Nanobody design against nuclear receptor 2C2-associated protein

The nanobody covers a surface of nuclear receptor 2C2-associated protein that is built mostly from loops, with small contributions from strands and a helix. Aromatic and aliphatic side chains lie there among glutamines, histidines and a few charged residues. Both the structures and the binding outcomes described here come from computation rather than measurement.

Target sequence: MPEAPLICSETASRVSSVLHRDAKQFGKKHMFDGSEETCWSSDQGSSQWVTLEFPQTVQVSRLQLQFQGGFACRLCTLEGCRKGEELVKILDFYPDDVHALQSFPVQGATLDRLRITFARSTDFFGRIVVYHLSVLGEKL

Starting nanobody: QVQLQESGGGLVQAGGSLRLSCVASGRPIIGFQMVWFRQAPGKERKFVAAIFLGSTLYAESVKGRFTISRDNAKNTVHLQMNSLKPEDTAVYYCHSSEIGRKDSYWGKGTQVTVSS

This is the structural model for those sequences.
Amino acid sequence: MPEAPLICSETASRVSSVLHRDAKQFGKKHMFDGSEETCWSSDQGSSQWVTLEFPQTVQVSRLQLQFQGGFACRLCTLEGCRKGEELVKILDFYPDDVHALQSFPVQGATLDRLRITFARSTDFFGRIVVYHLSVLGEKL
Amino acid sequence: QVQLQESGGGLVQAGGSLRLSCVASGRPIIGFQMVWFRQAPGKERKFVAAIFLGSTLYAESVKGRFTISRDNAKNTVHLQMNSLKPEDTAVYYCHSSEIGRKDSYWGKGTQVTVSS
């Protein structure tokens, strides 16, 4: 089966924070709207993350992230689990501090819920800015 | 587009003070991250101080001696430098960035020379 986008209108999302609590300007929806002009921005701090909960079990094969340069991170951790279970670490990956879309392979992780933790922000105040987040794989 | 112009550099004796200014034009800087860097001859550019809204951050080597501040009415960021040491000698650069805008901007720098 070819890889396909897994995030859809029924995917529930949460983020660690939103800059100024201004969801209209910097909210999580901007990671999924396909616009190069809008983004999610976290607030200041040392613990930044995104969670996704899919309407059905998926097998994840790839993540794509587009940051703003200067507001990216050096370390991301992907965690996942089945419904009703605790998150378990799947892998670490290491983005570059650039604005270009970056792609990260994942060896066939089966899950209902995932969390991406953004560590070692390249911003002096610990913010993370994401223009685009995609999860690719297969619906099961 | 944002243009940055530093001023206030010069020659000062050790133990003295200088106040640097970075005047921005093009857009108001209230929502920007503003940063001072410095570059000594033959060395890489190094972080000095940053300000974002009410939050500030300082390099350990200048903490307690330098103060970054912002004057939104004049669209200006300042660096008050007290108790200057010869090792503070460098070209000081102002840098700006804004969340949601991919470009960032540098000033041309202002020379600070601290004599012993």
């Amino acid at each position: 089966m070819p890889e396909a986008p897994l995030i859809c209108s029924e995917t529930a999302s949460r983020v660690s924070s939103v800059l100024h609590r201004d969801a209209k300007q910097f909210g999580k929806k901007h990671m999924f709207d396909g616009s190069e002009e809008t983004c999610w921005s976290s607030d200041q701090g040392s613990s930044q993350w995104v969670t996704l909960e899919f309407p059905q079990t998926v097998q994840v094969s790839r993540l794509q992230l587009q940051f703003q340069g200067g507001f990216a991170c050096r370390l991301c951790t992907l965690e996942g689990c089945r419904k009703g279970e605790e998150l378990v670490k799947i892998l670490d990956f290491y983005p570059d501090d650039v604005h270009a879309l970056q792609s990260f392979p994942v060896q066939g992780a089966t899950l209902d819920r995932l969390r991406i933790t953004f560590a070692r922000s390249t911003d002096f105040f610990g913010r993370i800015v994401v223009y685009h987040l995609s999860v690719l794989g297969e619906k099961l | 587009q944002v243009q940055l112009q530093e001023s206030g550099g010069g020659l000062v004796q050790a133990g003295g003070s200088l106040r640097l200014s970075c005047v921005a034009s093009g857009r108001p800087i209230i929502g920007f991250q503003m940063v001072w860097f410095r570059q000594a001859p033959g060395k890489e550019r190094k972080f000095v101080a940053a300000i974002f809204l009410g939050s500030t951050l300082y390099a350990e080597s200048v903490k307690g001696r330098f103060t970054i501040s912002r004057d939104n009415a004049k669209n200006t960021v300042h660096l008050q430098m007290n108790s200057l040491k010869p090792e503070d000698t460098a070209v000081y650069y102002c840098h700006s960035s804004e969340i949601g805008r991919k470009d960032s901007y540098w000033g041309k720098g202002t020379q600070v020379t601290v004599s012993s």

Numbering runs sequentially along each chain and follows no antibody scheme. At the start, the binder's CDR1, CDR2 and framework Phe47 gather around target Phe124 and Phe125, while CDR3 lies against target Phe71 and hydrogen bonds to Gln68 through its backbone. All mutations are in the binder, and each candidate is compared with its parent, the best design up to that point.

F52W, in CDR2, is predicted to be tolerated. Binder Phe52 rests on target Leu19, Phe125 and Arg127, and the larger tryptophan keeps these partners while reaching His20 and Gln44. Binder Leu53 loses its own contact with His20, which may offset the added surface. The parent stays as it is.

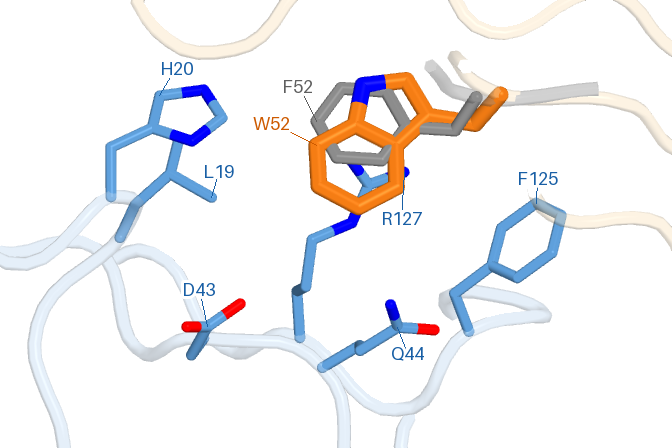
F52W beside target Leu19, His20, Gln44, Phe125 and Arg127, with the old side chain in gray, the new one in orange and target residues in blue. Only one of the repeated predictions is pictured each time, with dashes for its possible hydrogen bonds; a bond that most other predictions lack is treated as absent in the text.

I99V, in CDR3, gives a predicted gain. Valine is a methylene smaller than isoleucine, yet it touches the same largely hydrophobic group of target residues: Leu19, Phe26, Phe71, Arg127 and Val129. Binder Phe52 also picks up target Gln44. The smaller branched side chain may let the nanobody settle more comfortably, and I99V is carried forward.

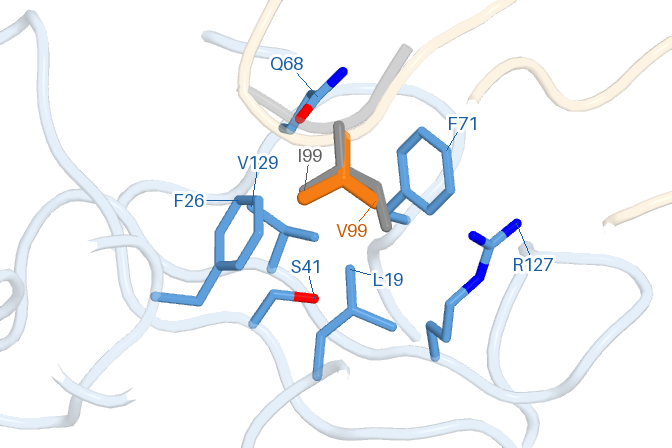
I99V among target Leu19, Phe26, Phe71, Arg127 and Val129.

F52L/G100A, spanning CDR2 and CDR3, brings a large predicted loss. Leucine at binder position 52 holds on to target Phe125 and Arg127 but falls short of Leu19 and Gln44. Alanine at 100 keeps the backbone hydrogen bond to target Gln68 and loses the one to Tyr131. Either the missing aromatic ring or the added methyl group could be responsible.

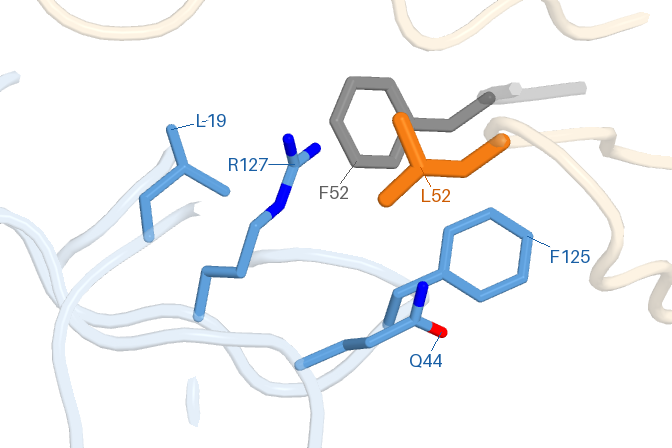
F52L with target Leu19, Gln44, Phe125 and Arg127.

L57A/G100R, in the same two loops, is predicted to be very damaging. Shortening binder Leu57 gives up target Phe124 and leaves only Phe125. Arg100 touches target Phe26 and Cys39 and hydrogen bonds to the backbone of Gln25, retaining the bond to Gln68 but not to Tyr131. Elsewhere, binder Phe37 comes off target Phe124 and binder Val99 off Arg127. The arginine's new contacts do not make up for the disruption, though the cost cannot be divided between the mutations.

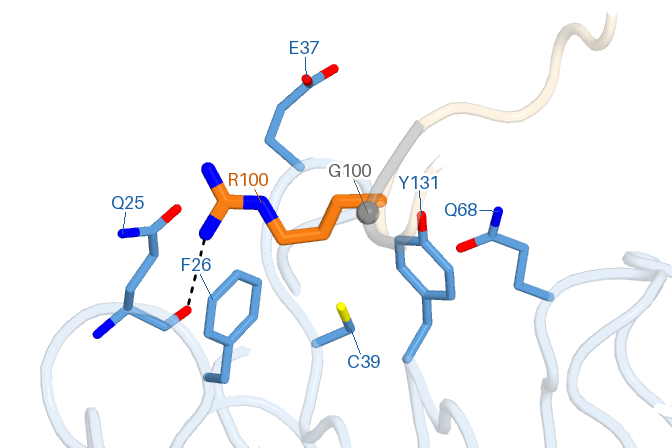
G100R with target Gln25, Phe26, Cys39, Gln68 and Tyr131.

I51L, in CDR2, leaves predicted binding about the same. Both isomers only graze target Phe125, so moving the branch point has little to act on at the interface. The parent keeps Ile51.

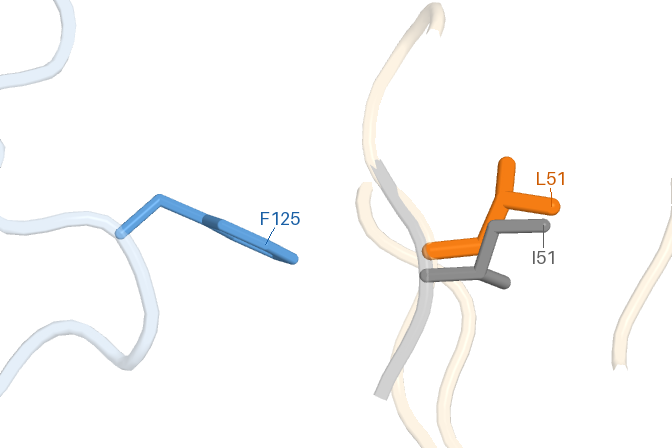
I51L near target Phe125.

L53E, also in CDR2, is predicted to be advantageous. The parent's leucine hardly reaches target His20, whereas glutamate lies against it and forms a hydrogen bond. A carboxylate is a natural partner for an imidazole NH, which plausibly explains the gain. Binder Ser97 also comes back into contact with target Phe71. The new parent carries I99V/L53E.

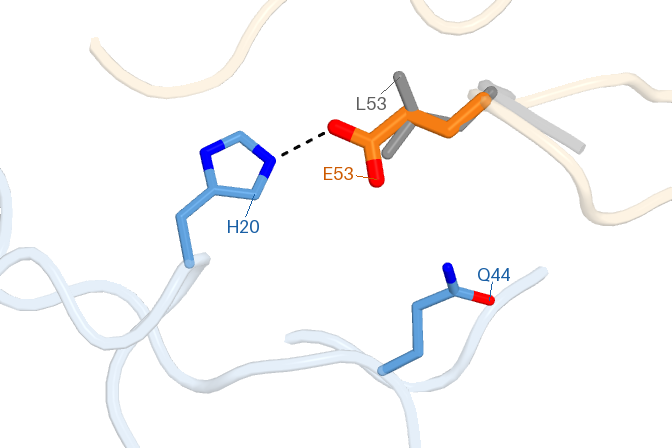
L53E with target His20 and Gln44.

For S55D/K102P, in CDR2 and CDR3, the prediction is essentially unchanged. Aspartate at binder position 55 does what serine does, hydrogen bonding to target Gln44 and touching Phe125. Proline at 102 still meets target His99 but gives up the lysine's salt bridge with Glu36 and its contact with Tyr131. Neither mutation is kept.

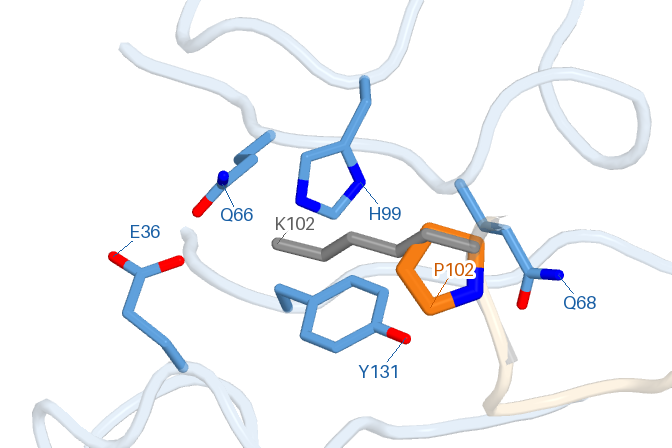
K102P, from the S55D/K102P candidate, with target Glu36, His99 and Tyr131.

K102P on its own is predicted to be tolerated. Again the links to target Glu36 and Tyr131 disappear while His99 stays in contact, so no help from Asp55 is needed to absorb the change. The salt bridge may be worth little, as is common for ion pairs exposed to water, or the rigidity of proline may compensate. Lys102 remains.

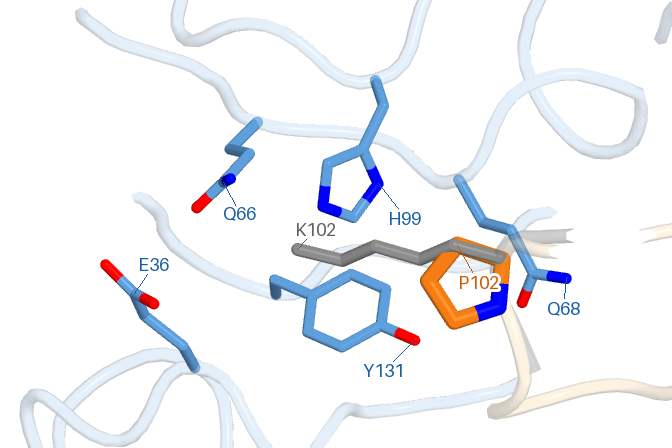
K102P alone, with target Glu36, Gln68, His99 and Tyr131.

G100V, in CDR3, produces a large predicted loss. Valine touches target Phe26, but the glycine's backbone hydrogen bonds to Gln68 and Tyr131 both vanish. The effects spread: binder Val99 leaves target Leu19, Ser97 leaves Phe71 and Ala50 leaves Phe124. Binder Lys102 gains a contact with target Gln68, while binder Glu53 ends up near the like charge of target Asp43. Together with the alanine and arginine candidates, this suggests that the backbone here needs the close approach or conformational freedom of glycine.

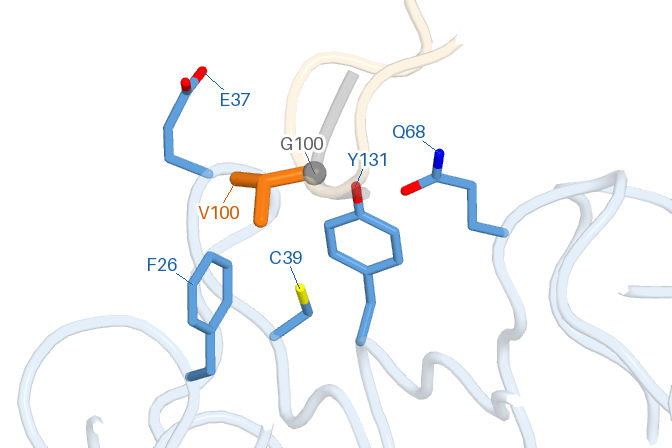
G100V with target Phe26, Cys39, Gln68 and Tyr131.

S97L, earlier in CDR3, is predicted to be damaging. Serine sits against target Phe71, and leucine keeps that contact and adds Gly70. The contacts alone do not explain the loss, although a bulky side chain may crowd this target loop. The parent retains Ser97.

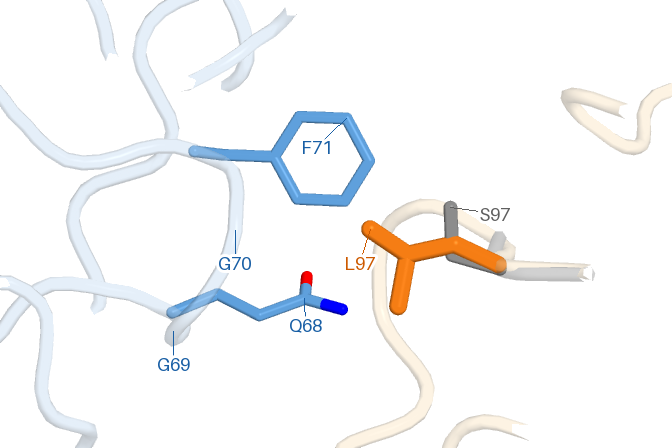
S97L beside target Gly70 and Phe71.

Q33T/F52W, in CDR1 and CDR2, yields a predicted gain. Threonine at binder position 33 preserves the glutamine's contact with target Phe125 and its hydrogen bond to Arg127. Trp52 covers Leu19, Gln44, Phe125 and Arg127 just as the parent's phenylalanine does, and binder Ala50 loses touch with target Phe124. No new partner accounts for the improvement. F52W alone was neutral on an earlier parent, so threonine may help by itself or make room for the larger ring, but Q33T is not tested separately. Both join I99V/L53E in the parent.

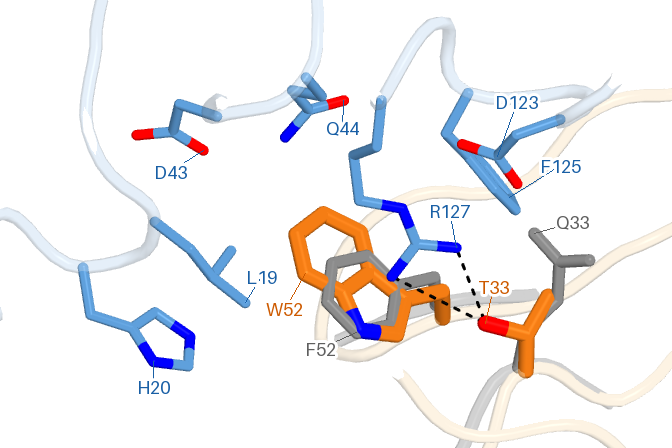
Q33T/F52W with target Leu19, Gln44, Phe125 and Arg127.

A50S/S97G, in CDR2 and CDR3, is predicted to be severely damaging. Serine at binder position 50 still touches target Phe125, but brings a polar hydroxyl to an aromatic surface that previously met a methyl group. Glycine at 97 has no steady contact with the target, so the serine's hold on Phe71 is gone. Both changes could contribute.

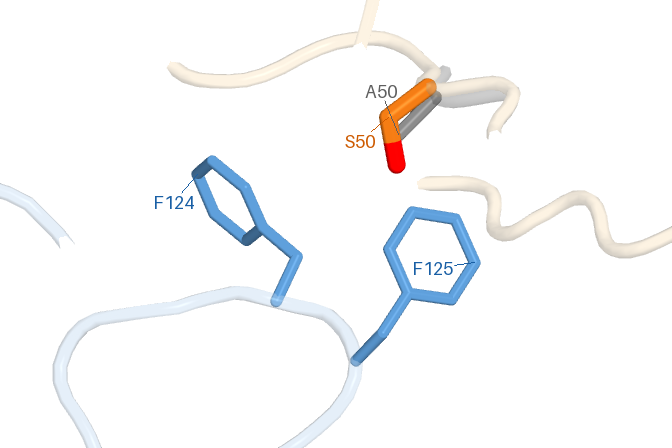
A50S near target Phe124 and Phe125.

S97G alone gives a predicted loss, though a smaller one than the pair. The contact with target Phe71 is again missing, and glycine may also loosen the loop. The difference between the two candidates suggests that A50S has a cost of its own. With both leucine and glycine faring worse than serine, binder position 97 appears to suit a side chain that is present but small.

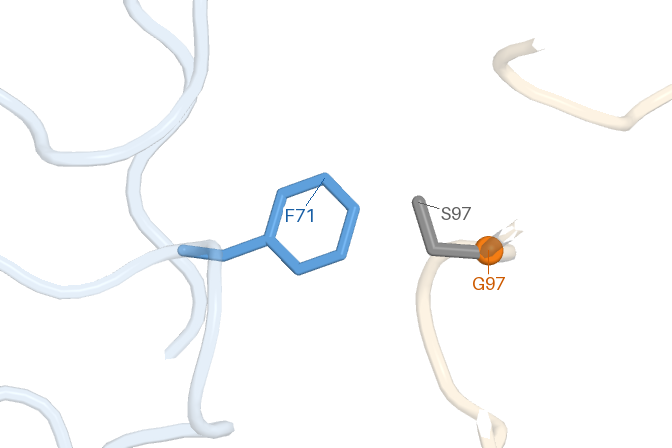
S97G beside target Phe71.

L57V, in CDR2, makes no clear difference to the prediction. The shorter valine stays on target Phe125 and lets go of Phe124, which binder Ala50 now touches. That exchange may keep the aromatic patch adequately covered. It also suggests that losing this contact is not enough to explain the earlier L57A/G100R result. Leu57 stays.

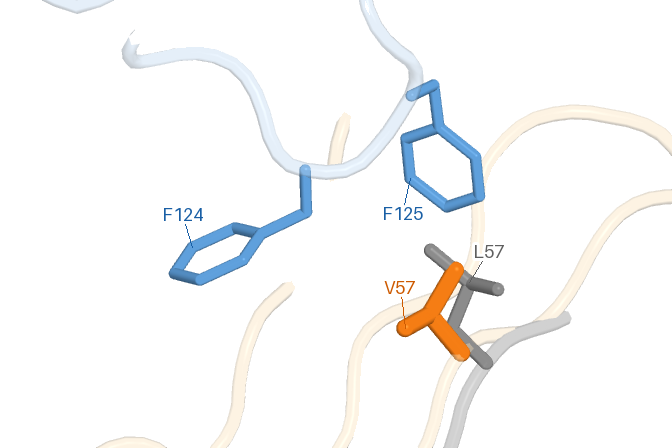
L57V with target Phe124 and Phe125.

R101W, in CDR3, is predicted to be tolerated. Binder position 101 hydrogen bonds to target Gln68 through its backbone, which tryptophan supplies as well as arginine does. This probably explains why such a large change in side-chain chemistry matters so little. The parent is unchanged.

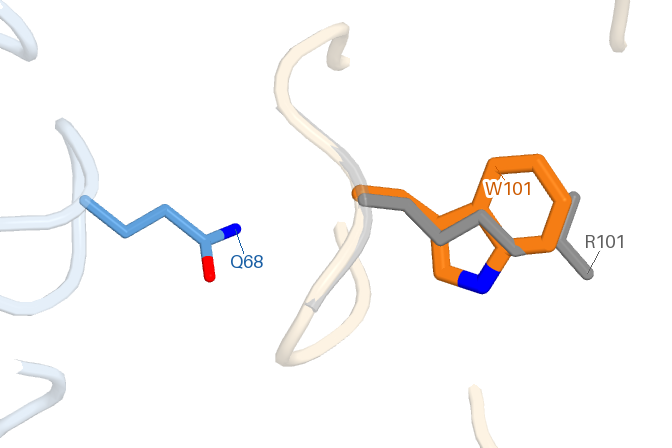
R101W near target Gln68.

K102P, now on the parent containing Q33T/F52W, comes out neutral in the prediction. Here binder Lys102 makes a backbone hydrogen bond to target His99 in addition to its salt bridge with Glu36 and its contacts with His99 and Tyr131. Proline, which has no backbone NH, retains only the packing against His99. These extra interactions appear dispensable, but proline offers no advantage and is not adopted.

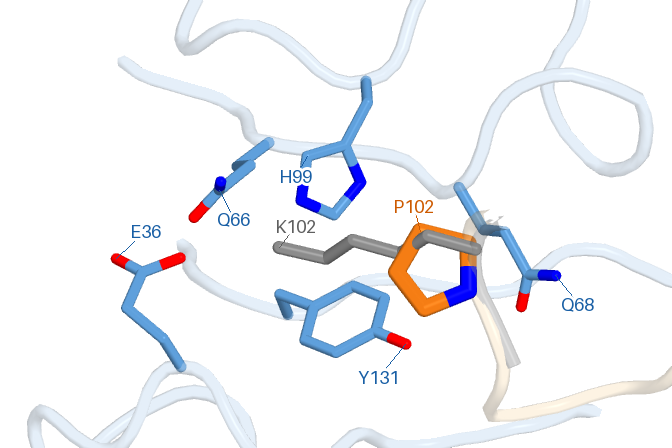
K102P on the parent containing Q33T/F52W, with target Glu36, His99 and Tyr131.

With W52Y/S97P, in CDR2 and CDR3, there is a large predicted loss. Tyrosine at binder position 52 keeps target Gln44, Phe125 and Arg127 but misses Leu19, as leucine did. Pro97 still touches target Phe71, yet its ring constrains the backbone and may shift CDR3, where binder Val99 loses target Arg127. Neither mutation is tested alone, so the cause remains open.

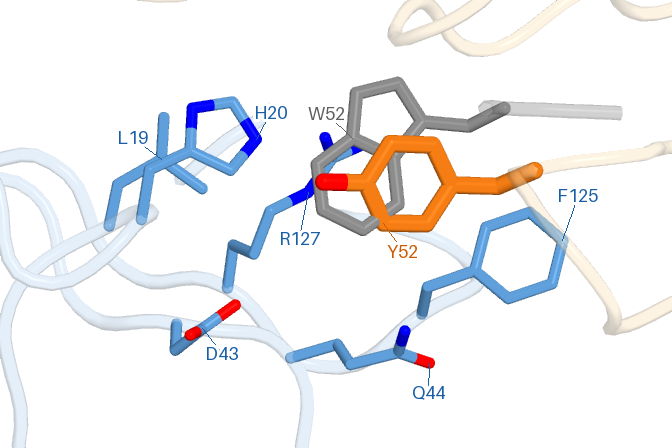
W52Y with target Leu19, Gln44, Phe125 and Arg127.

S55D by itself, in CDR2, is predicted to be tolerated. Aspartate reproduces the serine's hydrogen bond to target Gln44 and its contact with Phe125. The glutamine amide can partner either a hydroxyl or a carboxylate, and the added charge brings no evident benefit. Ser55 is retained.

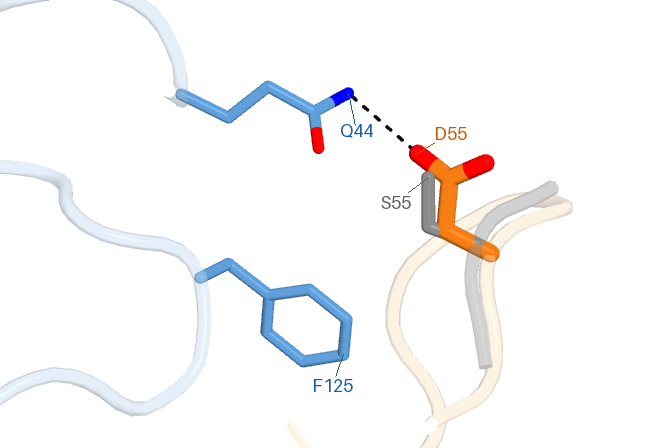
S55D with target Gln44 and Phe125.

The best design overall carries Q33T/F52W/L53E/I99V. It shows a large predicted gain over the starting nanobody, and its interface is modelled with confidence.

Final nanobody: QVQLQESGGGLVQAGGSLRLSCVASGRPIIGFTMVWFRQAPGKERKFVAAIWEGSTLYAESVKGRFTISRDNAKNTVHLQMNSLKPEDTAVYYCHSSEVGRKDSYWGKGTQVTVSS

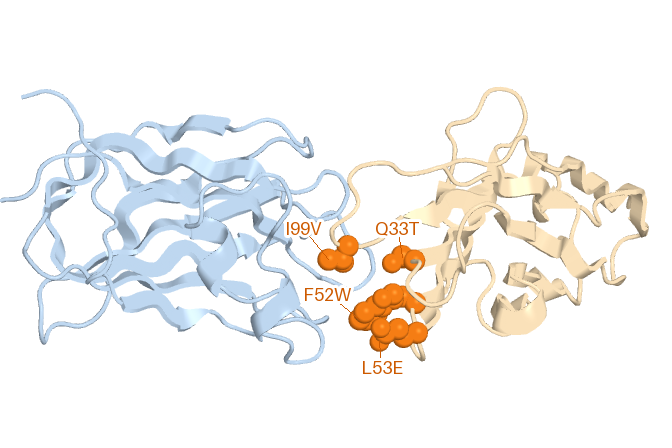
The final complex, with the target in pale blue, the binder in pale orange and the side chains that differ from the start as orange spheres.

Against this target, the predictions favor a compact CDR3 that fits closely. Binder position 99 prefers valine to isoleucine among target Leu19, Phe26, Phe71 and Val129. Position 97 does best as serine against target Phe71, and position 100 as glycine, allowing the backbone of residues 98, 100 and 101 to hydrogen bond to target Gln68. The side chains at binder positions 101 and 102 are more forgiving, as is 51 in CDR2.

Around target Phe124 and Phe125, the favored design provides nonpolar cover from binder Val35, Phe37, Phe47, Ala50 and leucine or valine at 57. Position 52 suits phenylalanine or tryptophan, reaching from target Phe125 and Arg127 across to Leu19, and the best combination pairs Trp52 with Thr33, which hydrogen bonds to Arg127. Polar partners complete the interface, with binder Glu53 for target His20 and serine or aspartate at 55 for target Gln44.

The predictions argue most strongly against adding a side chain at binder position 100, and also against making 97 bulky or stripping it to glycine. A hydroxyl at 50, proline at 97 and leucine or tyrosine at 52 also look unwise, although that evidence comes only from paired mutations.